Student: The target is a PIN domain-containing protein from Maricaulaceae: MRLLCDTHSYVWYVTEDSSLSPAARAAIDAGDPVVSLATVWEIAIKVGSKNPPIMASVLERIRSKGLADGFALAGIGMEDVVLAGLMPLHHRDPFDRLLIAQAKNGEMPIVSSDRAFDAYGVERIW

The starting minibinder is: MTDEEVDRIVRRFKRSKEALARSLRRHGKPTPEEVAEASAARSAYRQAWDDGHVAVIEARERAQ

Co-folded model of the target and the binder:
């Protein structure tokens, strides 16, 4: 089963951070995890702002080794950006709205600790 | 690392995922033994990936 990881879930997974819930880690390990180009873009933004410092090492690993641990990279389609732009503003973060749009269009649950995603009717794993 | 060793790593990783998926469906959670095996299988997979076996890994996964 494909599942889309939000930015925090991806970073916590690849850095072995205990902030990732056991249920989320088990779902990623059992499934076919996907990370969006939107997440890669958000990580790059955080590197530019130098906060938090871990983002630089995460980005360098992506650039030098690609995605590991069985992750697939999801590109961003026209229908993703259009849906993200038209959806209700229950969640104000445009990166998160784009992830929600990708999850809906891709018919994937999303791995996220953020309950605000529930307002959009996507299945959330945490 | 040989192609045969890469094949074994990819198969182990896939089997560990299938075992976790089965236990999540049947019991709602994995066993501690399944968690440990998934962790070990993932570590081996990540090491093979980092050692530059990406093209072989991707080809093996497509063949499965």
């Amino acid at each position: 089963m494909r599942l889309l990881c939000d930015t925090h879930s991806y970073v916590w997974y690849v850095t072995e951070d205990s902030s990732l819930s056991p249920a989320a880690r088990a779902a990623i390990d059992a499934g076919d995890p996907v990370v969006s180009l939107a997440t890669v873009w958000e990580i790059a933004i955080k590197v530019g702002s130098k906060n938090p410092p871990i983002m630089a090492s995460v980005l360098e690993r992506i650039r030098s080794k690609g995605l590991a641990d069985g992750f697939a990279l999801a590109g961003i389609g026209m229908e993703d950006v259009v849906l993200a732009g038209l959806m209700p503003l229950h969640h104000r973060d445009p990166f998160d709205r784009l992830l929600i749009a990708q999850a809906k269009n891709g018919e994937m649950p999303i791995v996220s600790s953020d309950r605000a995603f529930d307002a959009y009717g996507v299945e959330r794993i945490w | 690392m040989t192609d045969e060793e890469v094949d074994r790593i990819v198969r182990r990783f896939k089997r560990s995922k299938e075992a976790l998926a089965r236990s999540l469906r049947r019991h709602g959670k994995p066993t501690p033994e399944e968690v440990a095996e998934a962790s070990a299988a993932r570590s081996a997979y990540r090491q093979a990936w980092d050692d530059g076996h990406v093209a072989v890994i991707e080809a093996r996964e497509r063949a499965q």

Tutor: All the structures and binding effects we discuss are computed predictions, not measurements.

Student: Does combining F13W, A21V and R46K sacrifice binding strength?

Tutor: Yes, predicted strength falls sharply. In the starting binder, Phe13 rests against target Asp69, Ala21 grazes target Ala30, and Arg46 forms salt bridges with target Glu16 and Asp69. The variant cannot be placed reliably, and no single swap can take the blame.

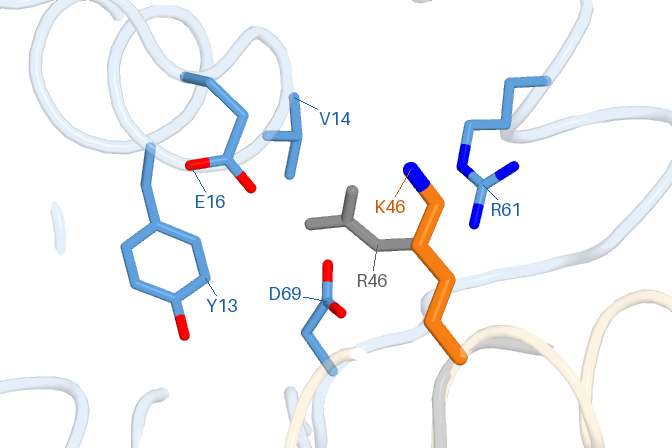
R46K overlaid on the earlier pose near target Glu16, Arg61 and Asp69, with the old side chain gray, the new one orange and target residues blue. Only one of the repeated predictions is pictured each time, with dashes for its possible hydrogen bonds; only those that persist from model to model count as bonds in the text.

Student: Would D50P hurt the binder's grip?

Tutor: Yes, modelled binding is far weaker, with no dependable pose. Binder Asp50 pairs with target Arg61 and makes a backbone hydrogen bond to target Lys65. Proline removes the charge and probably distorts the second helix.

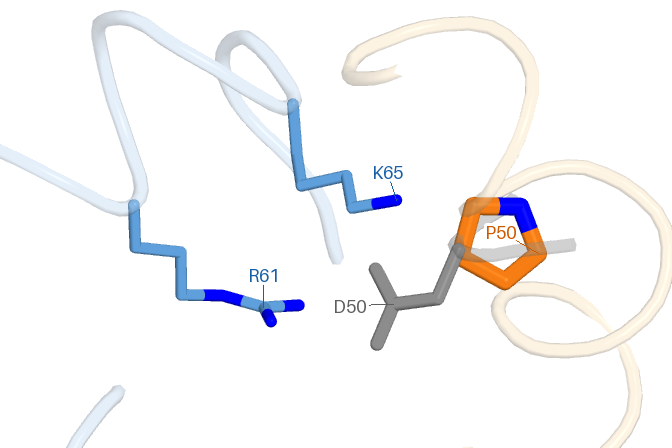
D50P overlaid on the earlier pose beside target Arg61 and Lys65.

Student: Could W49I boost affinity?

Tutor: No, predicted affinity drops steeply. Binder Trp49 lies against target Leu67 and Ala68 and hydrogen-bonds to the backbone of target Lys65 and Leu67. Isoleucine lacks both the broad ring and its hydrogen-bond donor, which may be why no convincing complex emerges.

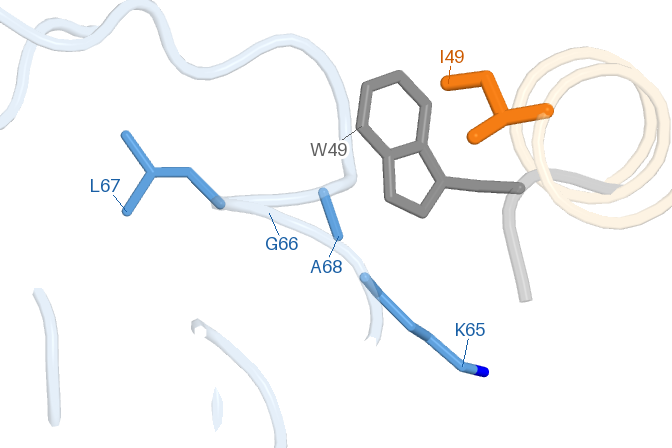
W49I beside target Lys65, Gly66, Leu67 and Ala68.

Student: What's the binding verdict on K14Y?

Tutor: Favorable: predicted binding is stronger, and this variant becomes the current lead. Lys14, in the binder's first helix, has no lasting target contact, whereas tyrosine brushes target Gly70. Binder Leu24 meanwhile loosens from target Ala26. The ring may cover a little more surface, but so light a touch hardly explains the gain.

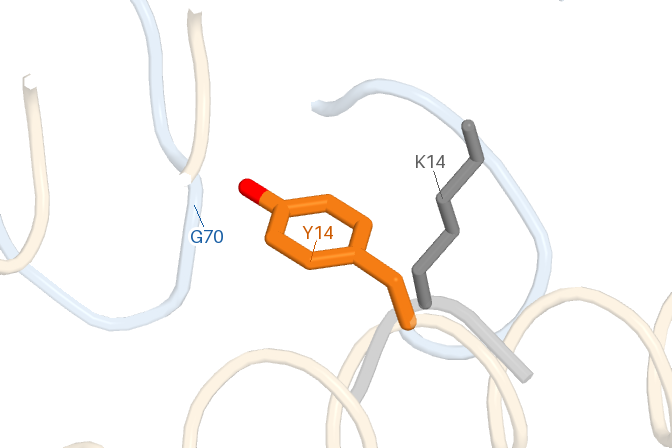
K14Y beside target Gly70.

Student: Does S43G sacrifice strength?

Tutor: No, computed strength is about the same. Neither serine nor glycine at this spot in the binder's second helix holds a target contact. The current lead keeps its serine.

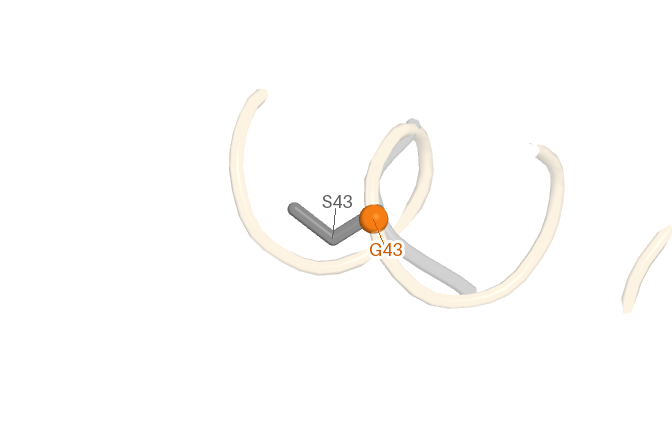
S43G, with no target residue close enough to draw.

Student: Would E58R hurt the grip?

Tutor: Yes, it is expected to weaken binding. Neither side chain at this position in the binder's third helix engages the target steadily. Binder Leu24 regains target Ala26, but binder Trp49 loses its hydrogen bond to the backbone of target Leu67, so the cost may be indirect.

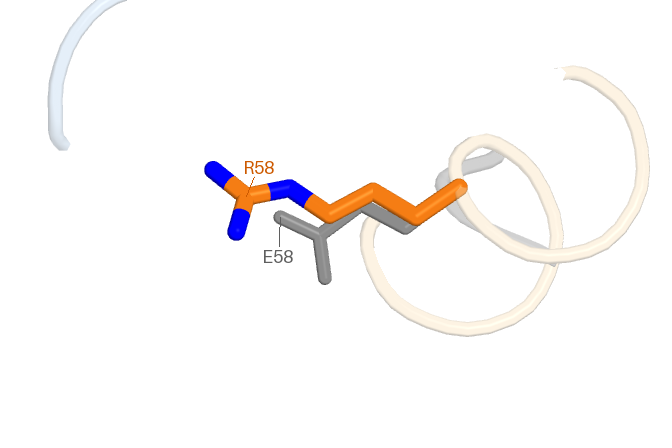
E58R, with no target residue close enough to draw.

Student: Could K17N, L24V and D50R together boost affinity?

Tutor: No, predicted binding is much weaker and the placement uncertain. Binder Lys17 hydrogen-bonds to the target backbone at Ile28, Asp29 and Gly31, which asparagine may be too short to reach. D50R puts a positive charge where the binder paired with target Arg61, while binder Leu24 only skims the target to begin with. Their effects cannot be separated here.

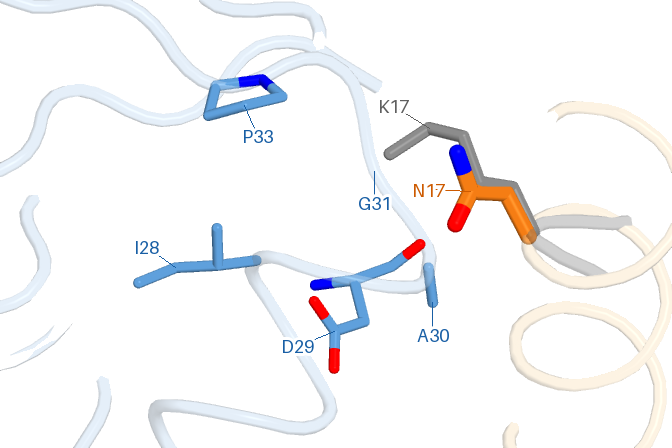
K17N overlaid on the earlier pose near target Ile28, Asp29 and Gly31.

Student: What's the verdict on A21D?

Tutor: Unfavorable: weaker modelled binding. Binder residue 21 just grazes target Ala30 either way, and binder Leu24 gains packing against target Ala26, so the contacts don't explain the loss. An added acid may be unwelcome near target Asp29.

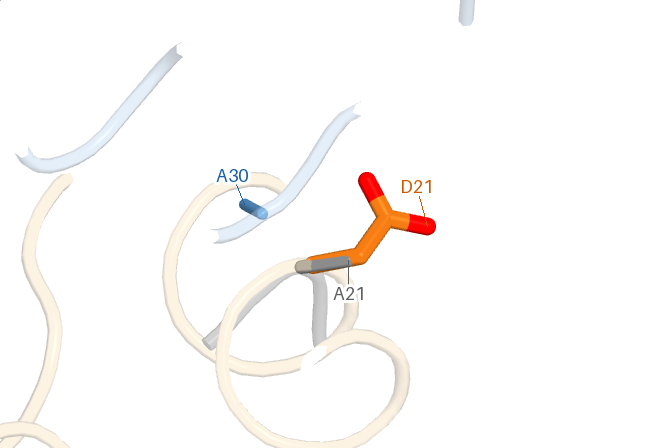
A21D beside target Ala30.

Student: Does R46A cost binding strength?

Tutor: Yes, predicted strength declines. Binder Arg46 bridges to target Glu16 and Asp69, whereas alanine scarcely reaches the latter. Binder Arg42 also loses target Tyr13 and Glu16, and binder Pro30 leaves target Ala26, suggesting that Arg46 steadies the wider interface.

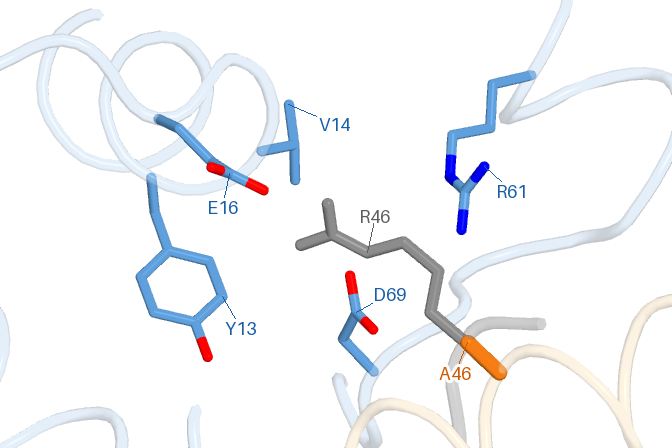
R46A near target Tyr13, Glu16 and Asp69.

Student: Would L20I with L24E and D50E hurt the grip?

Tutor: Yes, severely in the prediction, which settles on no clear pose. In the current lead, Leu20 nestles against target Asp29 and Ala30, Leu24 skims nearby target alanines, and Asp50 pairs with target Arg61. Altered branching, an added charge or a longer acid could each contribute.

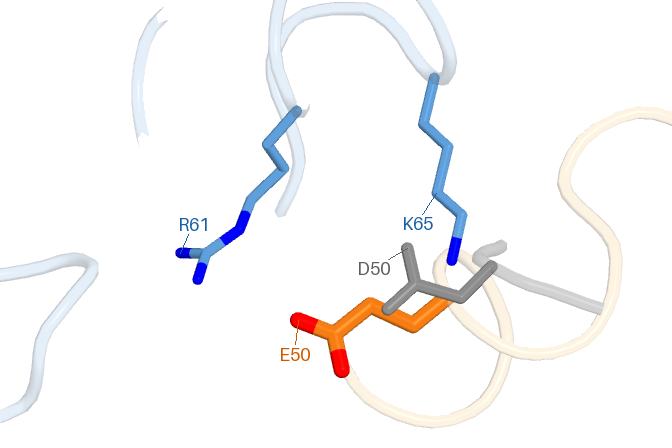
D50E beside target Arg61 and Lys65.

Student: Could R42W boost affinity?

Tutor: No, computed binding is far poorer, without a trustworthy placement. Binder Arg42 leans on target Tyr13 and forms salt bridges with target Glu16 and Asp29. A bulky neutral ring cannot replace those charge pairs and may not fit.

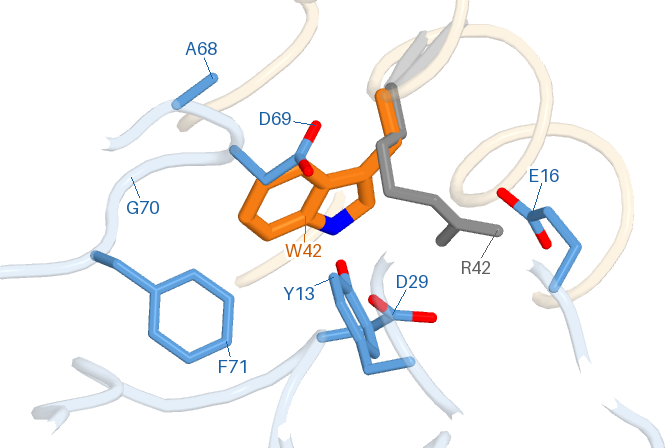
R42W overlaid on the earlier pose among target Tyr13, Glu16, Asp29 and Asp69.

Student: What's the verdict on E18R, S43G and E58R together?

Tutor: Favorable: predicted binding strengthens, and all three join K14Y in the current lead. Binder residues 18 and 43 still lack steady target contacts, while Arg58 now brushes target Lys65, Gly66 and Leu67. Binder Ala21 and Tyr45 gain packing against target Ala30 and Ala68 respectively, and binder Arg46 hydrogen-bonds to the backbone of target Tyr13. In exchange, binder Phe13 and Arg42 lose packing against target Gly70 and Asp69 respectively, and binder Trp49 loses its hydrogen bond to target Leu67.

Trading glutamates for arginines may suit this acidic target surface. Since S43G alone is neutral and E58R alone unfavorable, E18R may matter, but its own effect cannot be told apart from that of the combination.

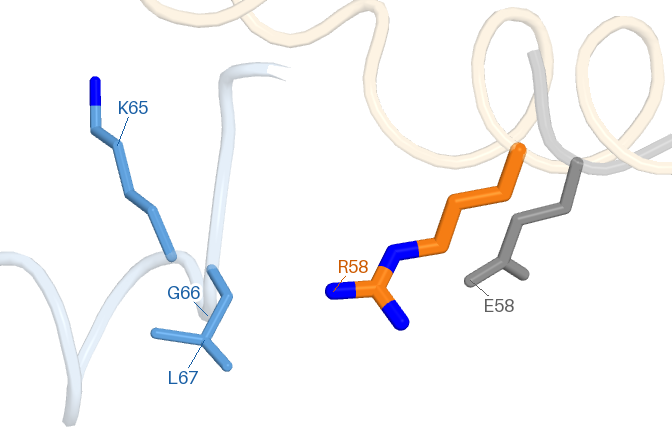
E58R beside target Lys65, Gly66 and Leu67.

Student: Does R46I sacrifice strength?

Tutor: Yes, modelled binding weakens. Isoleucine makes only glancing contacts, giving up the salt bridges to target Glu16 and Asp69 and the hydrogen bond to target Tyr13. Binder Arg42 picks up bonds to target Tyr13 and Asp69 but lets go of target Asp29, and binder Pro30 loses target Ala26. The rearrangement apparently fails to compensate.

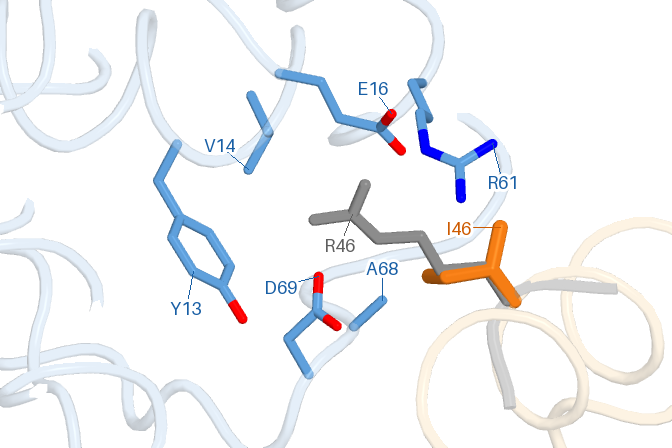
R46I near target Glu16, Arg61, Ala68 and Asp69.

Student: Would K17F hurt the grip?

Tutor: Yes, a large loss is predicted, and the binder's position becomes unclear. Its Lys17 donates hydrogen bonds to the backbone of target Ile28, Asp29 and Gly31, where a helix ends. Exposed carbonyls at such a site suit a positive amine, and phenylalanine offers them no donor.

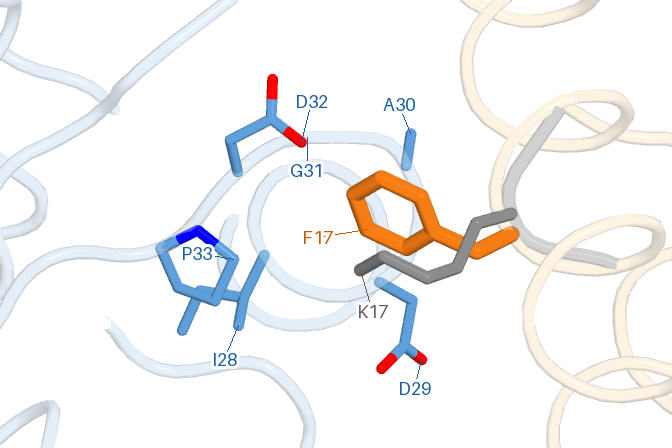
K17F overlaid on the earlier pose near target Ile28, Asp29 and Gly31.

Student: Could R46K, W49S and E61Y boost affinity?

Tutor: No, expected affinity falls a long way, with no reliable complex to inspect. Lysine keeps the charge of binder Arg46 but lacks its forked hydrogen-bonding group. Serine removes the ring covering target Lys65 through Ala68, while binder Glu61 only grazes target Gly70 beforehand. Earlier single swaps make the first two plausible causes, though neither is isolated here.

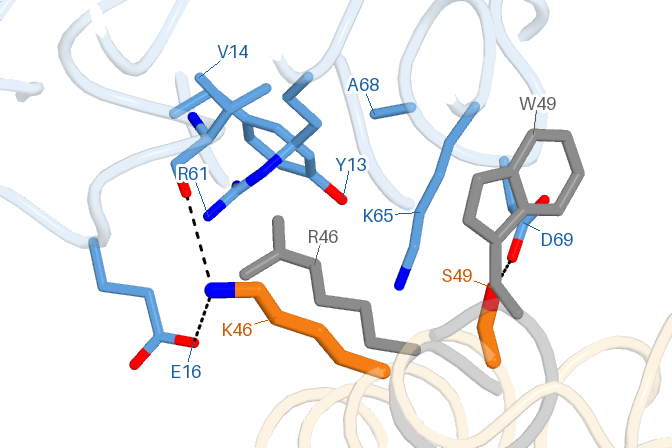
R46K and W49S near target Glu16, Lys65, Ala68 and Asp69.

Student: What's the verdict on Y45F, R46G and E61D?

Tutor: Unfavorable: far weaker predicted binding and an unresolved pose. Binder Tyr45, which lies against target Ala68 and Asp69, loses its hydroxyl, and the binder's peripheral Glu61 is shortened. Glycine removes the salt bridges of binder Arg46 and may loosen the helix, but the blame could be shared.

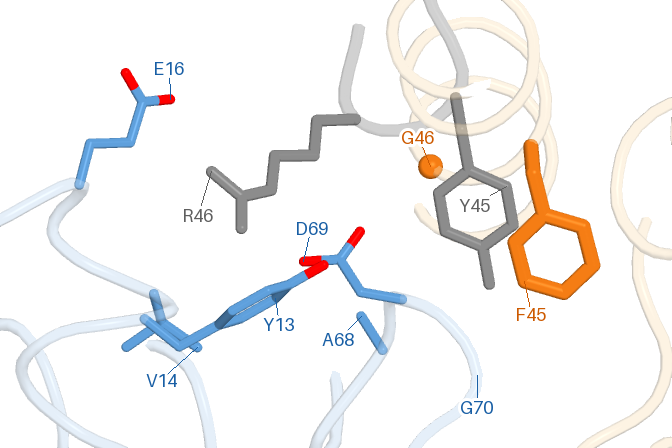
R46G and Y45F near target Glu16, Ala68 and Asp69.

Student: Does R42S give up binding strength?

Tutor: Yes, a great deal in the model, which finds no firm docking. Serine is uncharged and presumably too short to span target Glu16 and Asp29. With both small and large replacements faring badly, arginine's charge and reach seem to be what count.

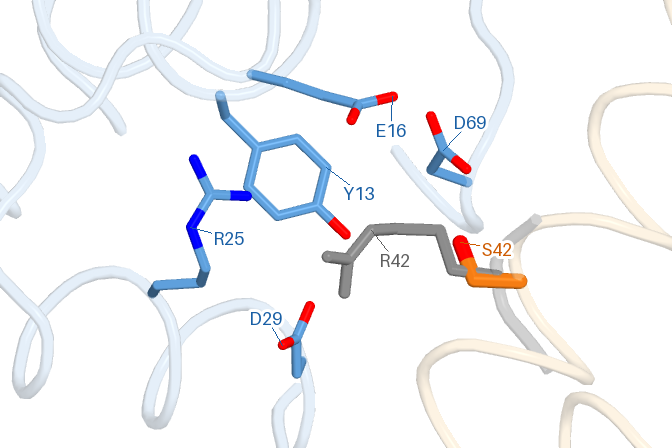
R42S near target Tyr13, Glu16 and Asp29.

Student: Would K17F with A21L and L24V hurt the grip?

Tutor: Yes, predicted binding is much weaker, and the arrangement is in doubt. Binder Ala21 already sits snugly against target Ala30, so leucine may crowd it, while valine shortens a side chain that skims target Ala26, Ala27 and Ala30. K17F is very damaging alone, and these partners do not rescue it.

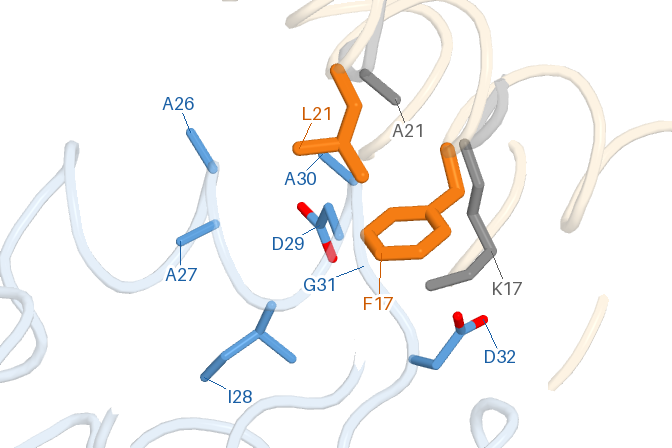
K17F and A21L overlaid on the earlier pose near target Ile28, Asp29, Ala30 and Gly31.

Student: Could A38G boost affinity?

Tutor: No, computed affinity decreases. Binder Ala38 lightly touches target Asp29, and glycine loses that contact. Binder Ala21, Pro30 and Arg42 also lose their packing against target Ala30, Ala26 and Tyr13 respectively, perhaps because glycine makes the second helix more flexible.

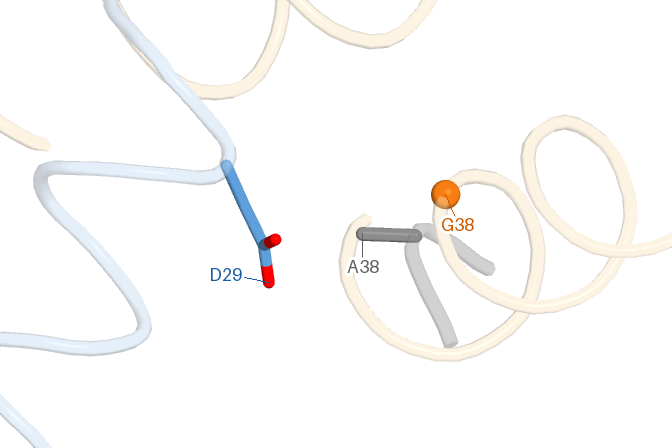
A38G beside target Asp29.

Student: Which design comes out best overall?

Tutor: The one carrying K14Y, E18R, S43G and E58R, predicted to bind far better than the start, with a confidently modelled interface: MTDEEVDRIVRRFYRSKRALARSLRRHGKPTPEEVAEASAARGAYRQAWDDGHVAVIRARERAQ

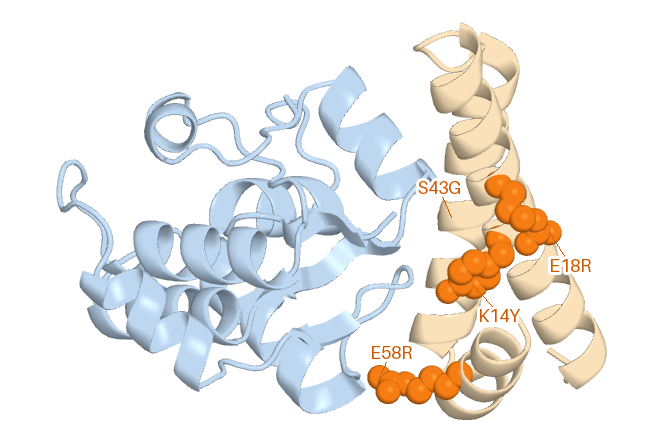
The final complex, with the target pale blue, the binder pale orange and side chains that differ from the start as orange spheres.

Student: So what does this target want from a binder?

Tutor: The predictions favor long, positive side chains: binder Arg42 and Arg46 for the target's Glu16, Asp29 and Asp69, and binder Lys17 for the target backbone around Ile28 to Gly31. They also favor the broad ring of binder Trp49 over target Lys65 through Ala68, and an acid, binder Asp50, facing target Arg61 and Lys65.

Around these, the binder's aromatic Phe13 and Tyr45 cover target Asp69, and its nonpolar Leu20, Ala21 and Pro30 meet the target's alanine-rich helix. At the binder's edge, the predictions prefer Tyr14, along with Arg18, Gly43 and Arg58 as a set. They argue against removing the key positive charges, shrinking binder Trp49, or giving the binder aspartate at 21, glycine at 38 or proline at 50.